User: Which surface does this minibinder cover on its target, an S1 motif domain-containing protein from Lachnospiraceae?

Target: MLVRILNVRRESLEGMGVNADVKSVTQDTQHENLKKCRVQSKYAGKVTDVYNGVVYIRLSNGANAVAYACYDYRTPGEKDDVSFAVTKIDEERGVAVGIITRIIRQNL

Starting binder: SLKKLRRIQELTKRYGFAVADEVRKLGEGEEVIEDVYIAFGIVHINVPEMSVEELLERVKRFIKEKGMSEKVASLVLKHMEELLKRIEKIKSS

Modelled complex:
Amino acid sequence: MLVRILNVRRESLEGMGVNADVKSVTQDTQHENLKKCRVQSKYAGKVTDVYNGVVYIRLSNGANAVAYACYDYRTPGEKDDVSFAVTKIDEERGVAVGIITRIIRQNL
Amino acid sequence: SLKKLRRIQELTKRYGFAVADEVRKLGEGEEVIEDVYIAFGIVHINVPEMSVEELLERVKRFIKEKGMSEKVASLVLKHMEELLKRIEKIKSS
Repeated sequence: MLVRILNVRRESLEGMGVNADVKSVTQDTQHENLKKCRVQSKYAGKVTDVYNGVVYIRLSNGANAVAYACYDYRTPGEKDDVSFAVTKIDEERGVAVGIITRIIRQNL
Repeated sequence: SLKKLRRIQELTKRYGFAVADEVRKLGEGEEVIEDVYIAFGIVHINVPEMSVEELLERVKRFIKEKGMSEKVASLVLKHMEELLKRIEKIKSS
């Protein structure tokens, strides 16, 4: 129950003012952007959220990604620039799954 | 169990950092270090769904596709085989 509420609030917070129009176009584009992701390839991205040890990332190619491990000694935080490696594609959730290979820049 | 999976993933991460540190001592650049992390990331992400034999084959394929030097590949595979033996023990305990 609480997890569902937090997920909805998080999505609403990020897209509240523009979300209806941008989200509709972005969802079609995000499906296309996910097709650009190749397993075992690296992509630059920006951290959009960190929750319960999972790092959520928007890749530079527009795809959404989740990282379950970070191979940097620093802790990734929101707005950080990271290098992300795809290890699997989760088409049901519409995300690339993988790991952070490096924190490029921490943006305080 | 979730406890076993967390132990496996923590162990895998620890091996990844340790091997990357050894590869840095060989004078390898950041791109090679990131490839070392990807090899251990393959295990980290896929261990719930793959046997240790499948994981090893996937890592070997990755090493070949990336063209890792023989020195780096040997170091990665030595530690990967050790890691996978430990993972198998945790899974069967």

Reply: It covers a face of strands and adjoining loops. There the target offers positive charges at K42, K88 and R102, nonpolar side chains at A85, V97 and I99, and a tyrosine-rich loop from Y68 to Y73. The binder's second helix supplies most of the contacts. Every structure and binding verdict here comes from computation rather than experiment.

User: Take the best design so far as the parent. Binder E34, in helix 2, forms salt bridges with target K42 and R102 and hydrogen bonds with S83 and T101. Is E34W predicted to be affinity-enhancing, affinity-reducing or affinity-neutral?

Reply: Strongly affinity-reducing, by prediction. The variant has no reliable bound arrangement. Tryptophan removes the negative charge and is probably too bulky for this polar site.

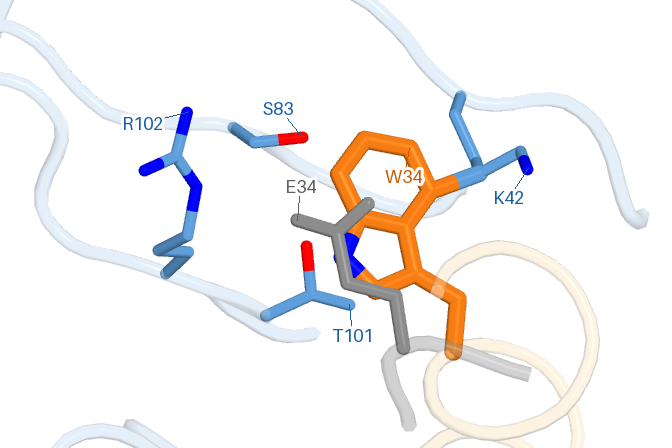
E34W, with the old side chain gray, the new one orange, and target K42, S83, T101 and R102 blue. Dashes in these pictures mark polar contacts in a single prediction; the discussion ignores those that don't recur across predictions.

User: E34S puts a small polar residue in place of that same bridging glutamate. Does it represent an improvement in predicted binding?

Reply: No, a regression. Serine hydrogen-bonds to target K42 but misses S83, T101 and R102. Binder E31 gains a salt bridge to K42, while binder E30 loses touch with R102. Serine seems to lack the reach and charge to tie this patch together.

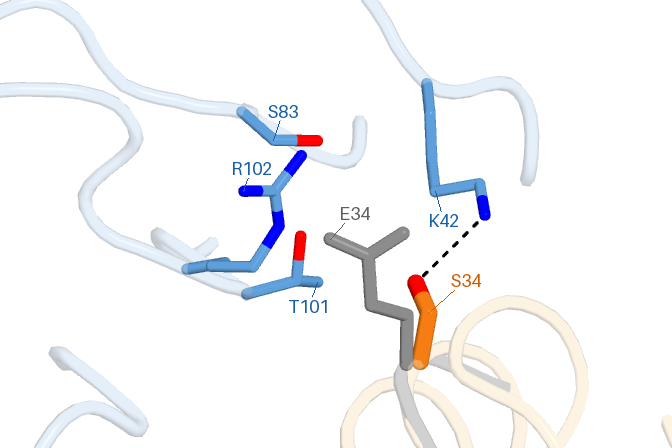
E34S beside target K42, S83, T101 and R102.

User: Binder D35, in helix 2, only grazes target K42. Does D35R make the modelled binder stickier?

Reply: No, it is predicted to be far less sticky, and its placement becomes uncertain. Reversing the charge beside K42 probably causes repulsion, which needs little direct contact.

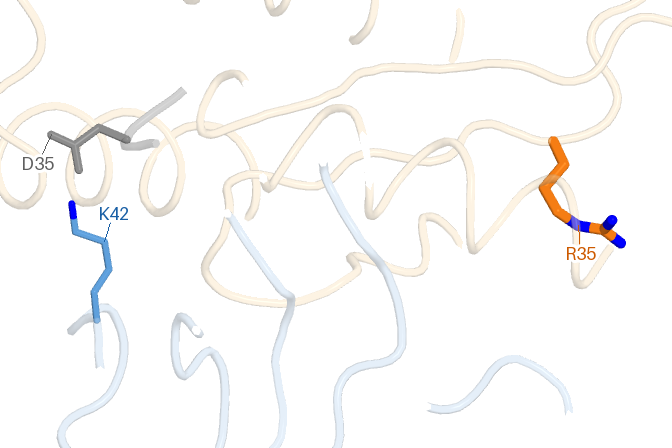
D35R laid onto the parent's pose, near target K42.

User: Binder Y37, in helix 2, rests against target Y71 and T101. True or false: with Y37W, the binder is no longer expected to bind as well as the parent.

Reply: True, it is expected to bind much less well. No convincing complex emerges, perhaps because the larger double ring cannot fit against Y71 and T101.

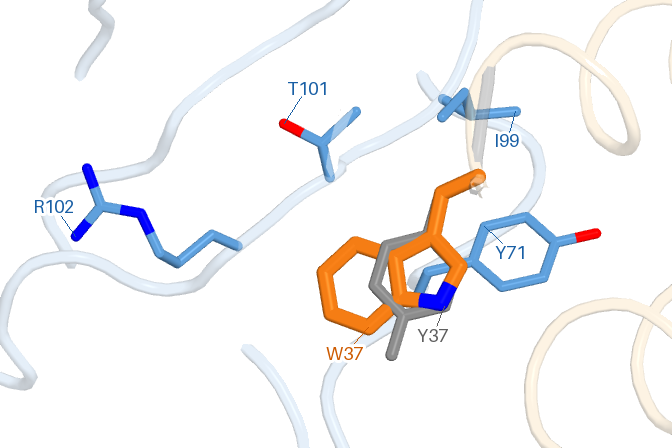
Y37W overlaid on the parent's pose, with target Y71, I99, T101 and R102.

User: Binder H44, in helix 2, touches target A69. Tag the H44M variant as better, worse or a tie.

Reply: Worse in predicted binding, by a wide margin. Methionine keeps A69 and adds target Y71, so the contacts don't explain the drop. Histidine's ring shape or polarity may matter.

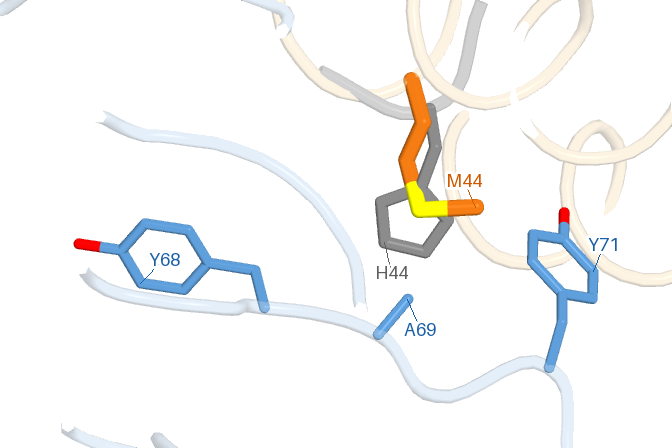
H44M beside target Y68, A69 and Y71.

User: Binder I38, in helix 2, lies against target K42 and A85. How would you categorise I38K?

Reply: As sharply affinity-reducing in the prediction, with no dependable binding position. Lysine would bring positive charge next to K42 and onto nonpolar A85, and both are likely to be costly.

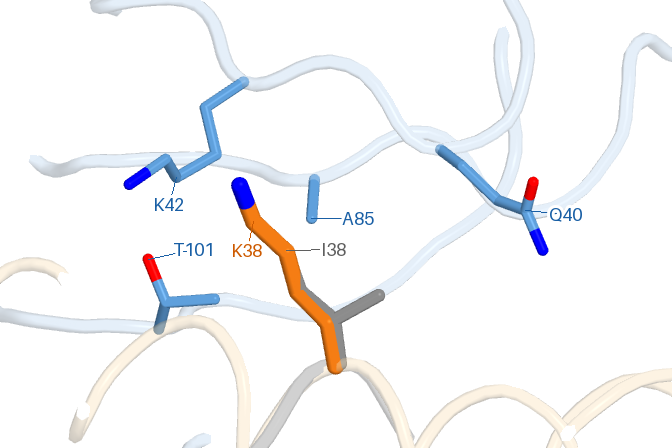
I38K laid onto the parent's pose, with target Q40, K42, A85 and T101.

User: Binder E30, in helix 2, leans on target R102. Is E30Q an improvement?

Reply: Yes, predicted binding improves, and this variant becomes the parent. Glutamine still touches R102, and binder E31 gains a salt bridge with target K42. That bridge may contribute. The R102 contact evidently needs no negative charge at position 30.

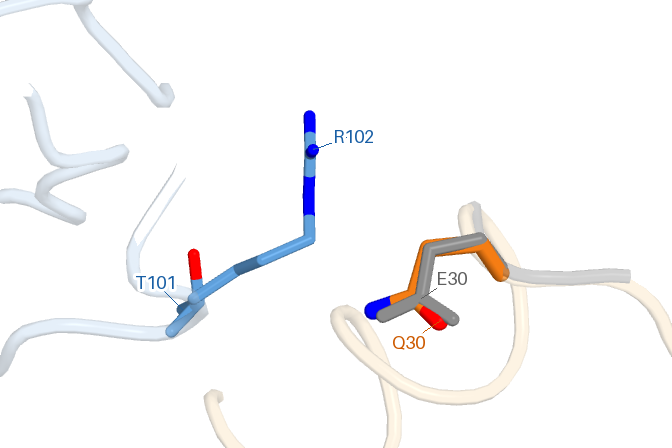
E30Q beside target T101 and R102.

User: Binder I45, in helix 2, nestles among target Y68, T87, K88, V97, G98 and I99. Does I45V make the binder stickier?

Reply: No, less sticky, as modelled. Valine loses Y68 and I99, and binder E34 loses its hydrogen bond to target S83. Being a carbon shorter, valine probably underfills this largely nonpolar pocket.

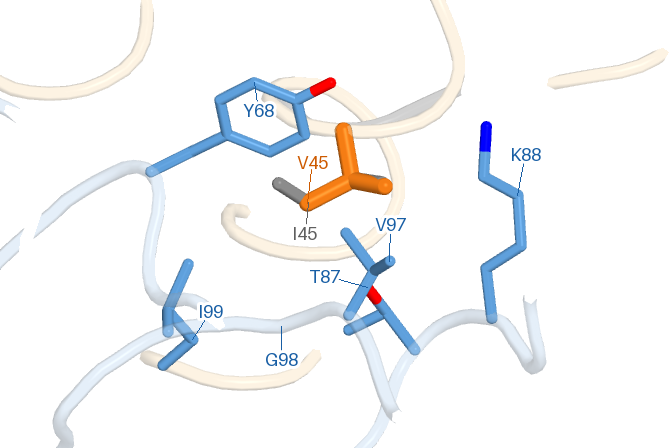
I45V among target Y68, T87, K88, V97, G98 and I99.

User: Y37F removes the hydroxyl from the binder ring that meets target Y71 and T101. True or false: predicted binding falls below the parent's.

Reply: False; it is predicted to bind better, so the parent now carries E30Q/Y37F. Phenylalanine keeps the same partners. Given the tryptophan result, the site seems to prefer a compact, nonpolar ring, and the hydroxyl may be costly to bury.

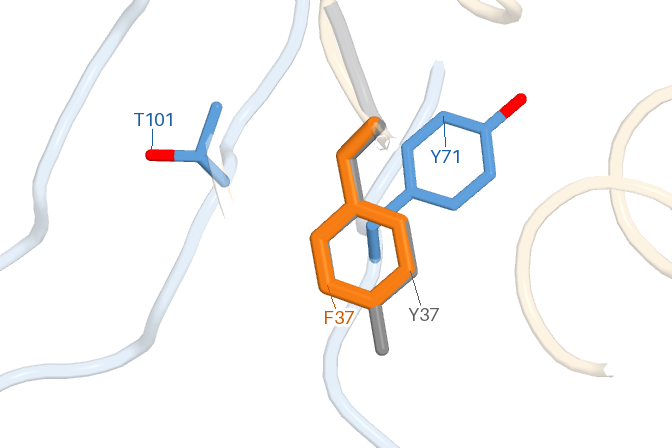
Y37F against target Y71 and T101.

User: In this parent, binder K13 in helix 1 touches target Y71 and hydrogen-bonds to the backbone of C70. Is K13R better, worse or a tie?

Reply: A tie in computed binding, so K13 stays. Arginine makes the same contacts, suggesting that either long, positive hydrogen-bond donor can serve.

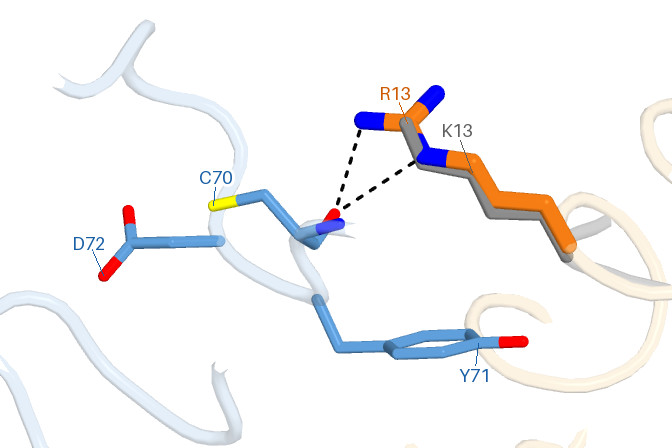
K13R beside target C70, Y71 and D72.

User: Binder F17, in helix 1, covers target Y71, D72 and Y73. Which affinity category fits F17H?

Reply: Affinity-neutral, by prediction, and the parent keeps F17. Histidine contacts only Y71 but hydrogen-bonds to its backbone. Elsewhere, binder F40 meets target Y71, and binder H44 and R58 gain hydrogen bonds to target Y71 and Q40, respectively. These gains may offset the lost coverage.

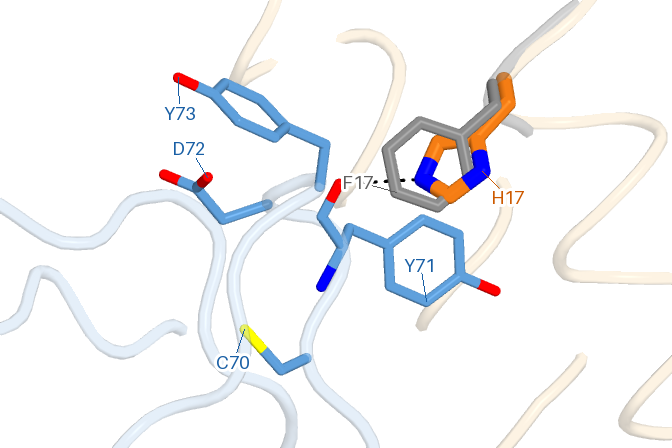
F17H along target C70, Y71, D72 and Y73.

User: With F37 in place, binder I45 still fills the pocket running from target Y68 and I99 to T87 and K88. Does I45V improve on this parent?

Reply: No, it is a predicted regression. Valine retains target T87, V97 and G98 but loses Y68, K88 and I99. The shorter side chain appears to leave a gap in either background.

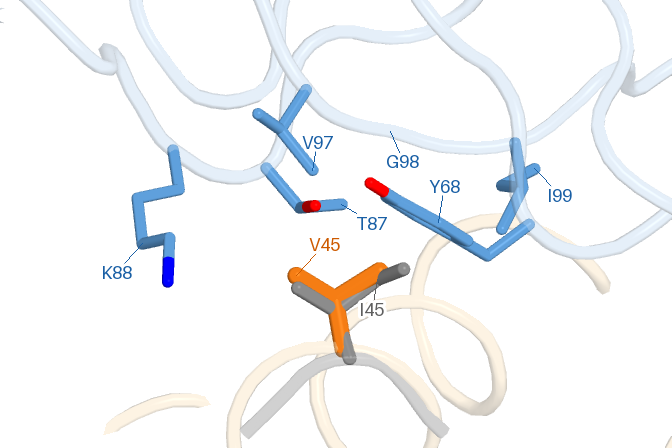
I45V with target Y68, T87, K88, V97, G98 and I99 around it.

User: Binder Q30 rests on target R102. Does restoring glutamate with Q30E make the binder stickier?

Reply: No, it is computed to be less sticky, so Q30 stays. Glutamate also touches R102, without forming a salt bridge. The contacts leave the difference unexplained, but glutamine is favored with either tyrosine or phenylalanine at binder position 37.

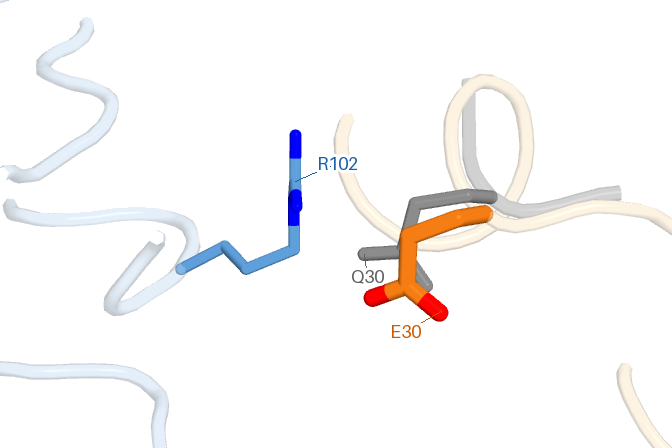
Q30E next to target R102.

User: I45K replaces the binder isoleucine seated against target Y68, V97, I99 and their neighbors. True or false: the variant no longer binds as well as the parent.

Reply: True, it is predicted to bind far less well, and it cannot be placed on the target with confidence. Lysine would probably bury a charge in a nonpolar pocket, close to the like charge of target K88.

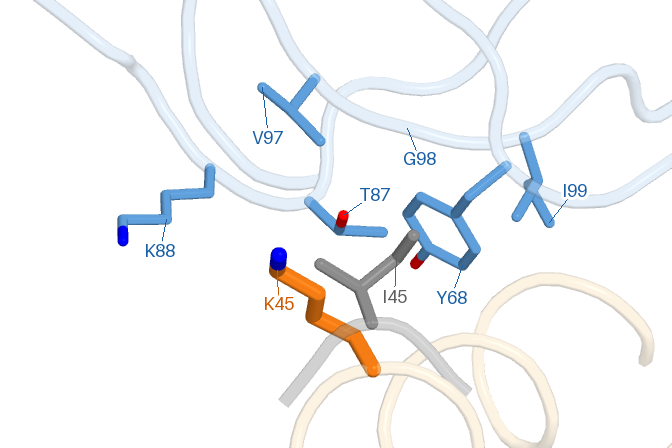
I45K overlaid on the parent's pose, among target Y68, T87, K88, V97, G98 and I99.

User: Binder R58, in helix 3, just brushes target V39, Q40 and T87. Which tag does R58Y get: better, worse or tie?

Reply: Tie, for predicted binding, and R58 is retained. Tyrosine hydrogen-bonds to Q40. At the rim of the interface, that bond may be worth little more than the bonds to water it replaces.

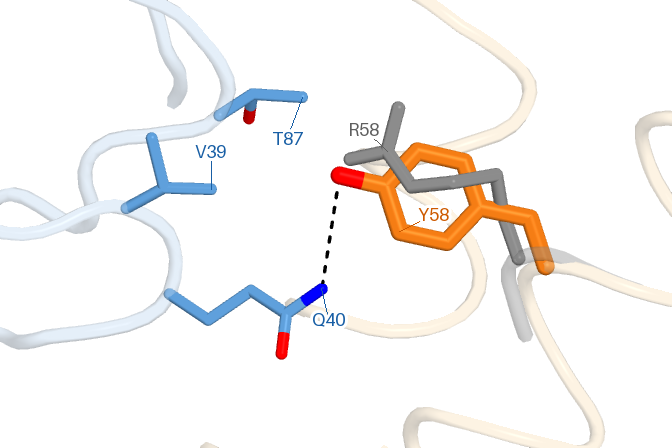
R58Y near target V39, Q40 and T87.

User: Binder F37 sits against target Y71 and T101. Categorise the effect of F37W on affinity.

Reply: Heavily affinity-reducing, as computed. Once more, tryptophan here yields no trustworthy complex. Both smaller rings are accommodated, which points to a size limit.

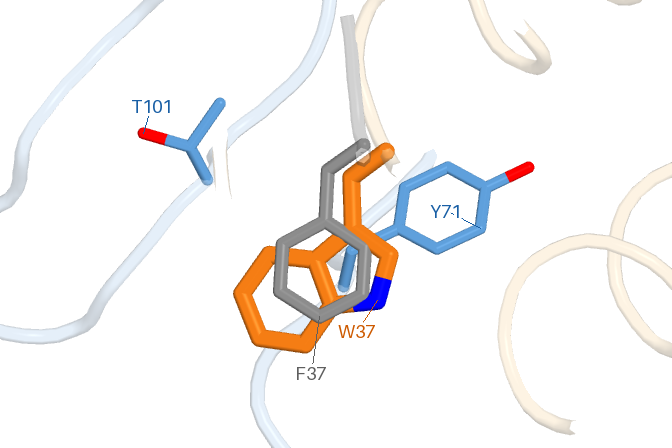
F37W laid onto the parent's pose, with target Y71 and T101.

User: K13E reverses the charge of the binder lysine that reaches target Y71 and the C70 backbone. Is that an improvement?

Reply: No, a regression in predicted binding. The binder adopts a different pose, with E13 forming a salt bridge to target K42 and touching T101. Unlike lysine or arginine, glutamate cannot donate a side-chain hydrogen bond to the C70 backbone, and the new pairing apparently fails to compensate.

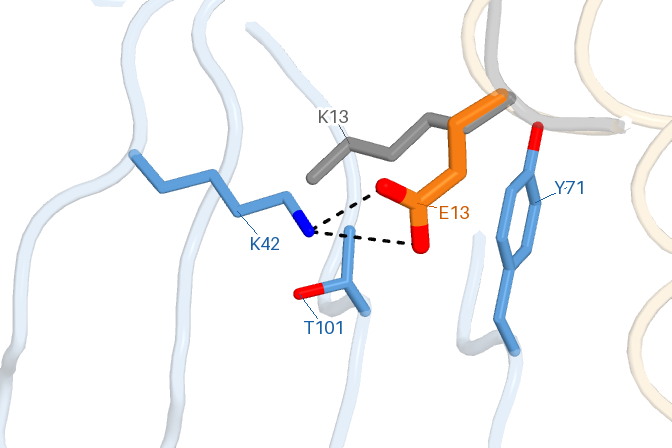
K13E with the old binder laid onto the new pose, near target K42, Y71 and T101.

User: Binder G41, in helix 2, makes only glancing contact with target Y71, T87 and I99. Is the binder stickier with G41W?

Reply: No, it is expected to be much less sticky, with no well-defined docking. Glycine's lack of a side chain probably lets the helix lie close to the target, whereas tryptophan would wedge them apart.

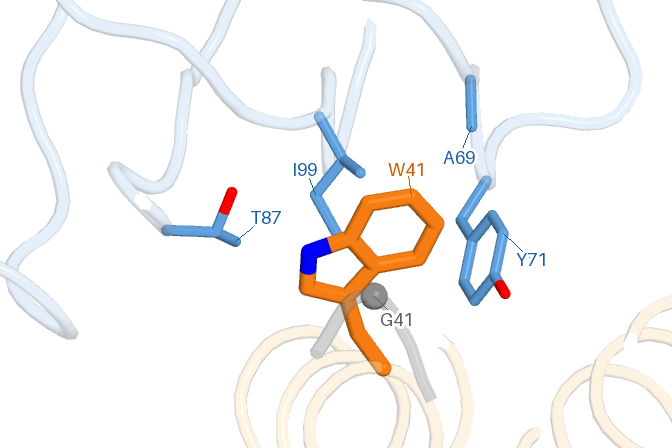
G41W overlaid on the parent's pose, with target A69, Y71, T87 and I99.

User: E34M replaces the binder glutamate that links target K42, S83, T101 and R102. True or false: this variant binds less well than the parent.

Reply: True, according to the prediction. Methionine still touches K42, T101 and R102, but without the salt bridges or hydrogen bonds. Binder D35 pairs with target K42, while binder K66 brings a like charge near it. Since serine and tryptophan also lose, glutamate's charge and hydrogen bonding seem to matter more than filling the space.

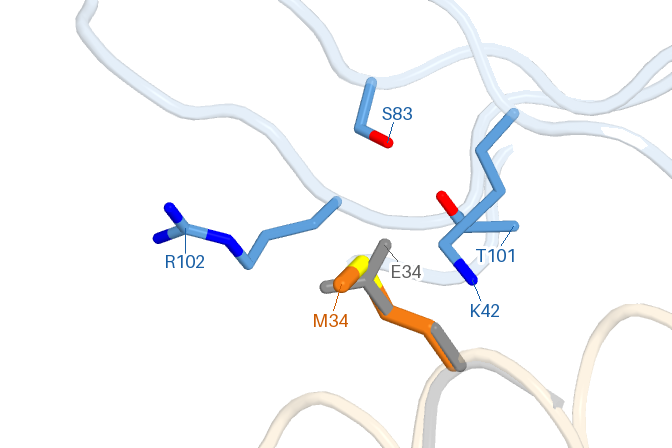
E34M beside target K42, S83, T101 and R102.

User: Which design comes out best overall?

Reply: The E30Q/Y37F variant. It is predicted to bind far better than the starting design, and its interface is modelled with confidence.

Final binder: SLKKLRRIQELTKRYGFAVADEVRKLGEGQEVIEDVFIAFGIVHINVPEMSVEELLERVKRFIKEKGMSEKVASLVLKHMEELLKRIEKIKSS

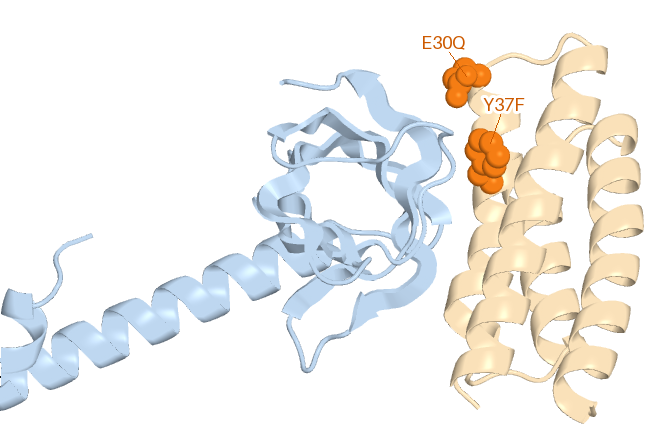
The whole final complex, with the target pale blue, the binder pale orange, and the E30Q/Y37F side chains as orange spheres.

User: What does this target want from a binder?

Reply: The predictions favor a closely fitted helix 2 that combines a charged anchor with nonpolar packing. The anchor is glutamate at binder position 34, bridging target K42 and R102. The packing comes from phenylalanine at 37 against target Y71 and T101, isoleucine at 38 over target A85, and isoleucine at 45 in the pocket around target V97 and I99. The same helix does best with glutamine at 30, glycine at 41 and histidine at 44, among the residues compared.

The binder's flanks look more tolerant, accepting lysine or arginine at 13, phenylalanine or histidine at 17, and arginine or tyrosine at 58.

For predicted binding, the things to avoid are tryptophan at 34, 37 or 41, positive charge at 35, 38 or 45, glutamate at 13 or 30, and methionine at 44. The predictions also argue against neutralising the anchor at 34 or shortening the side chain at 45, even by a single carbon.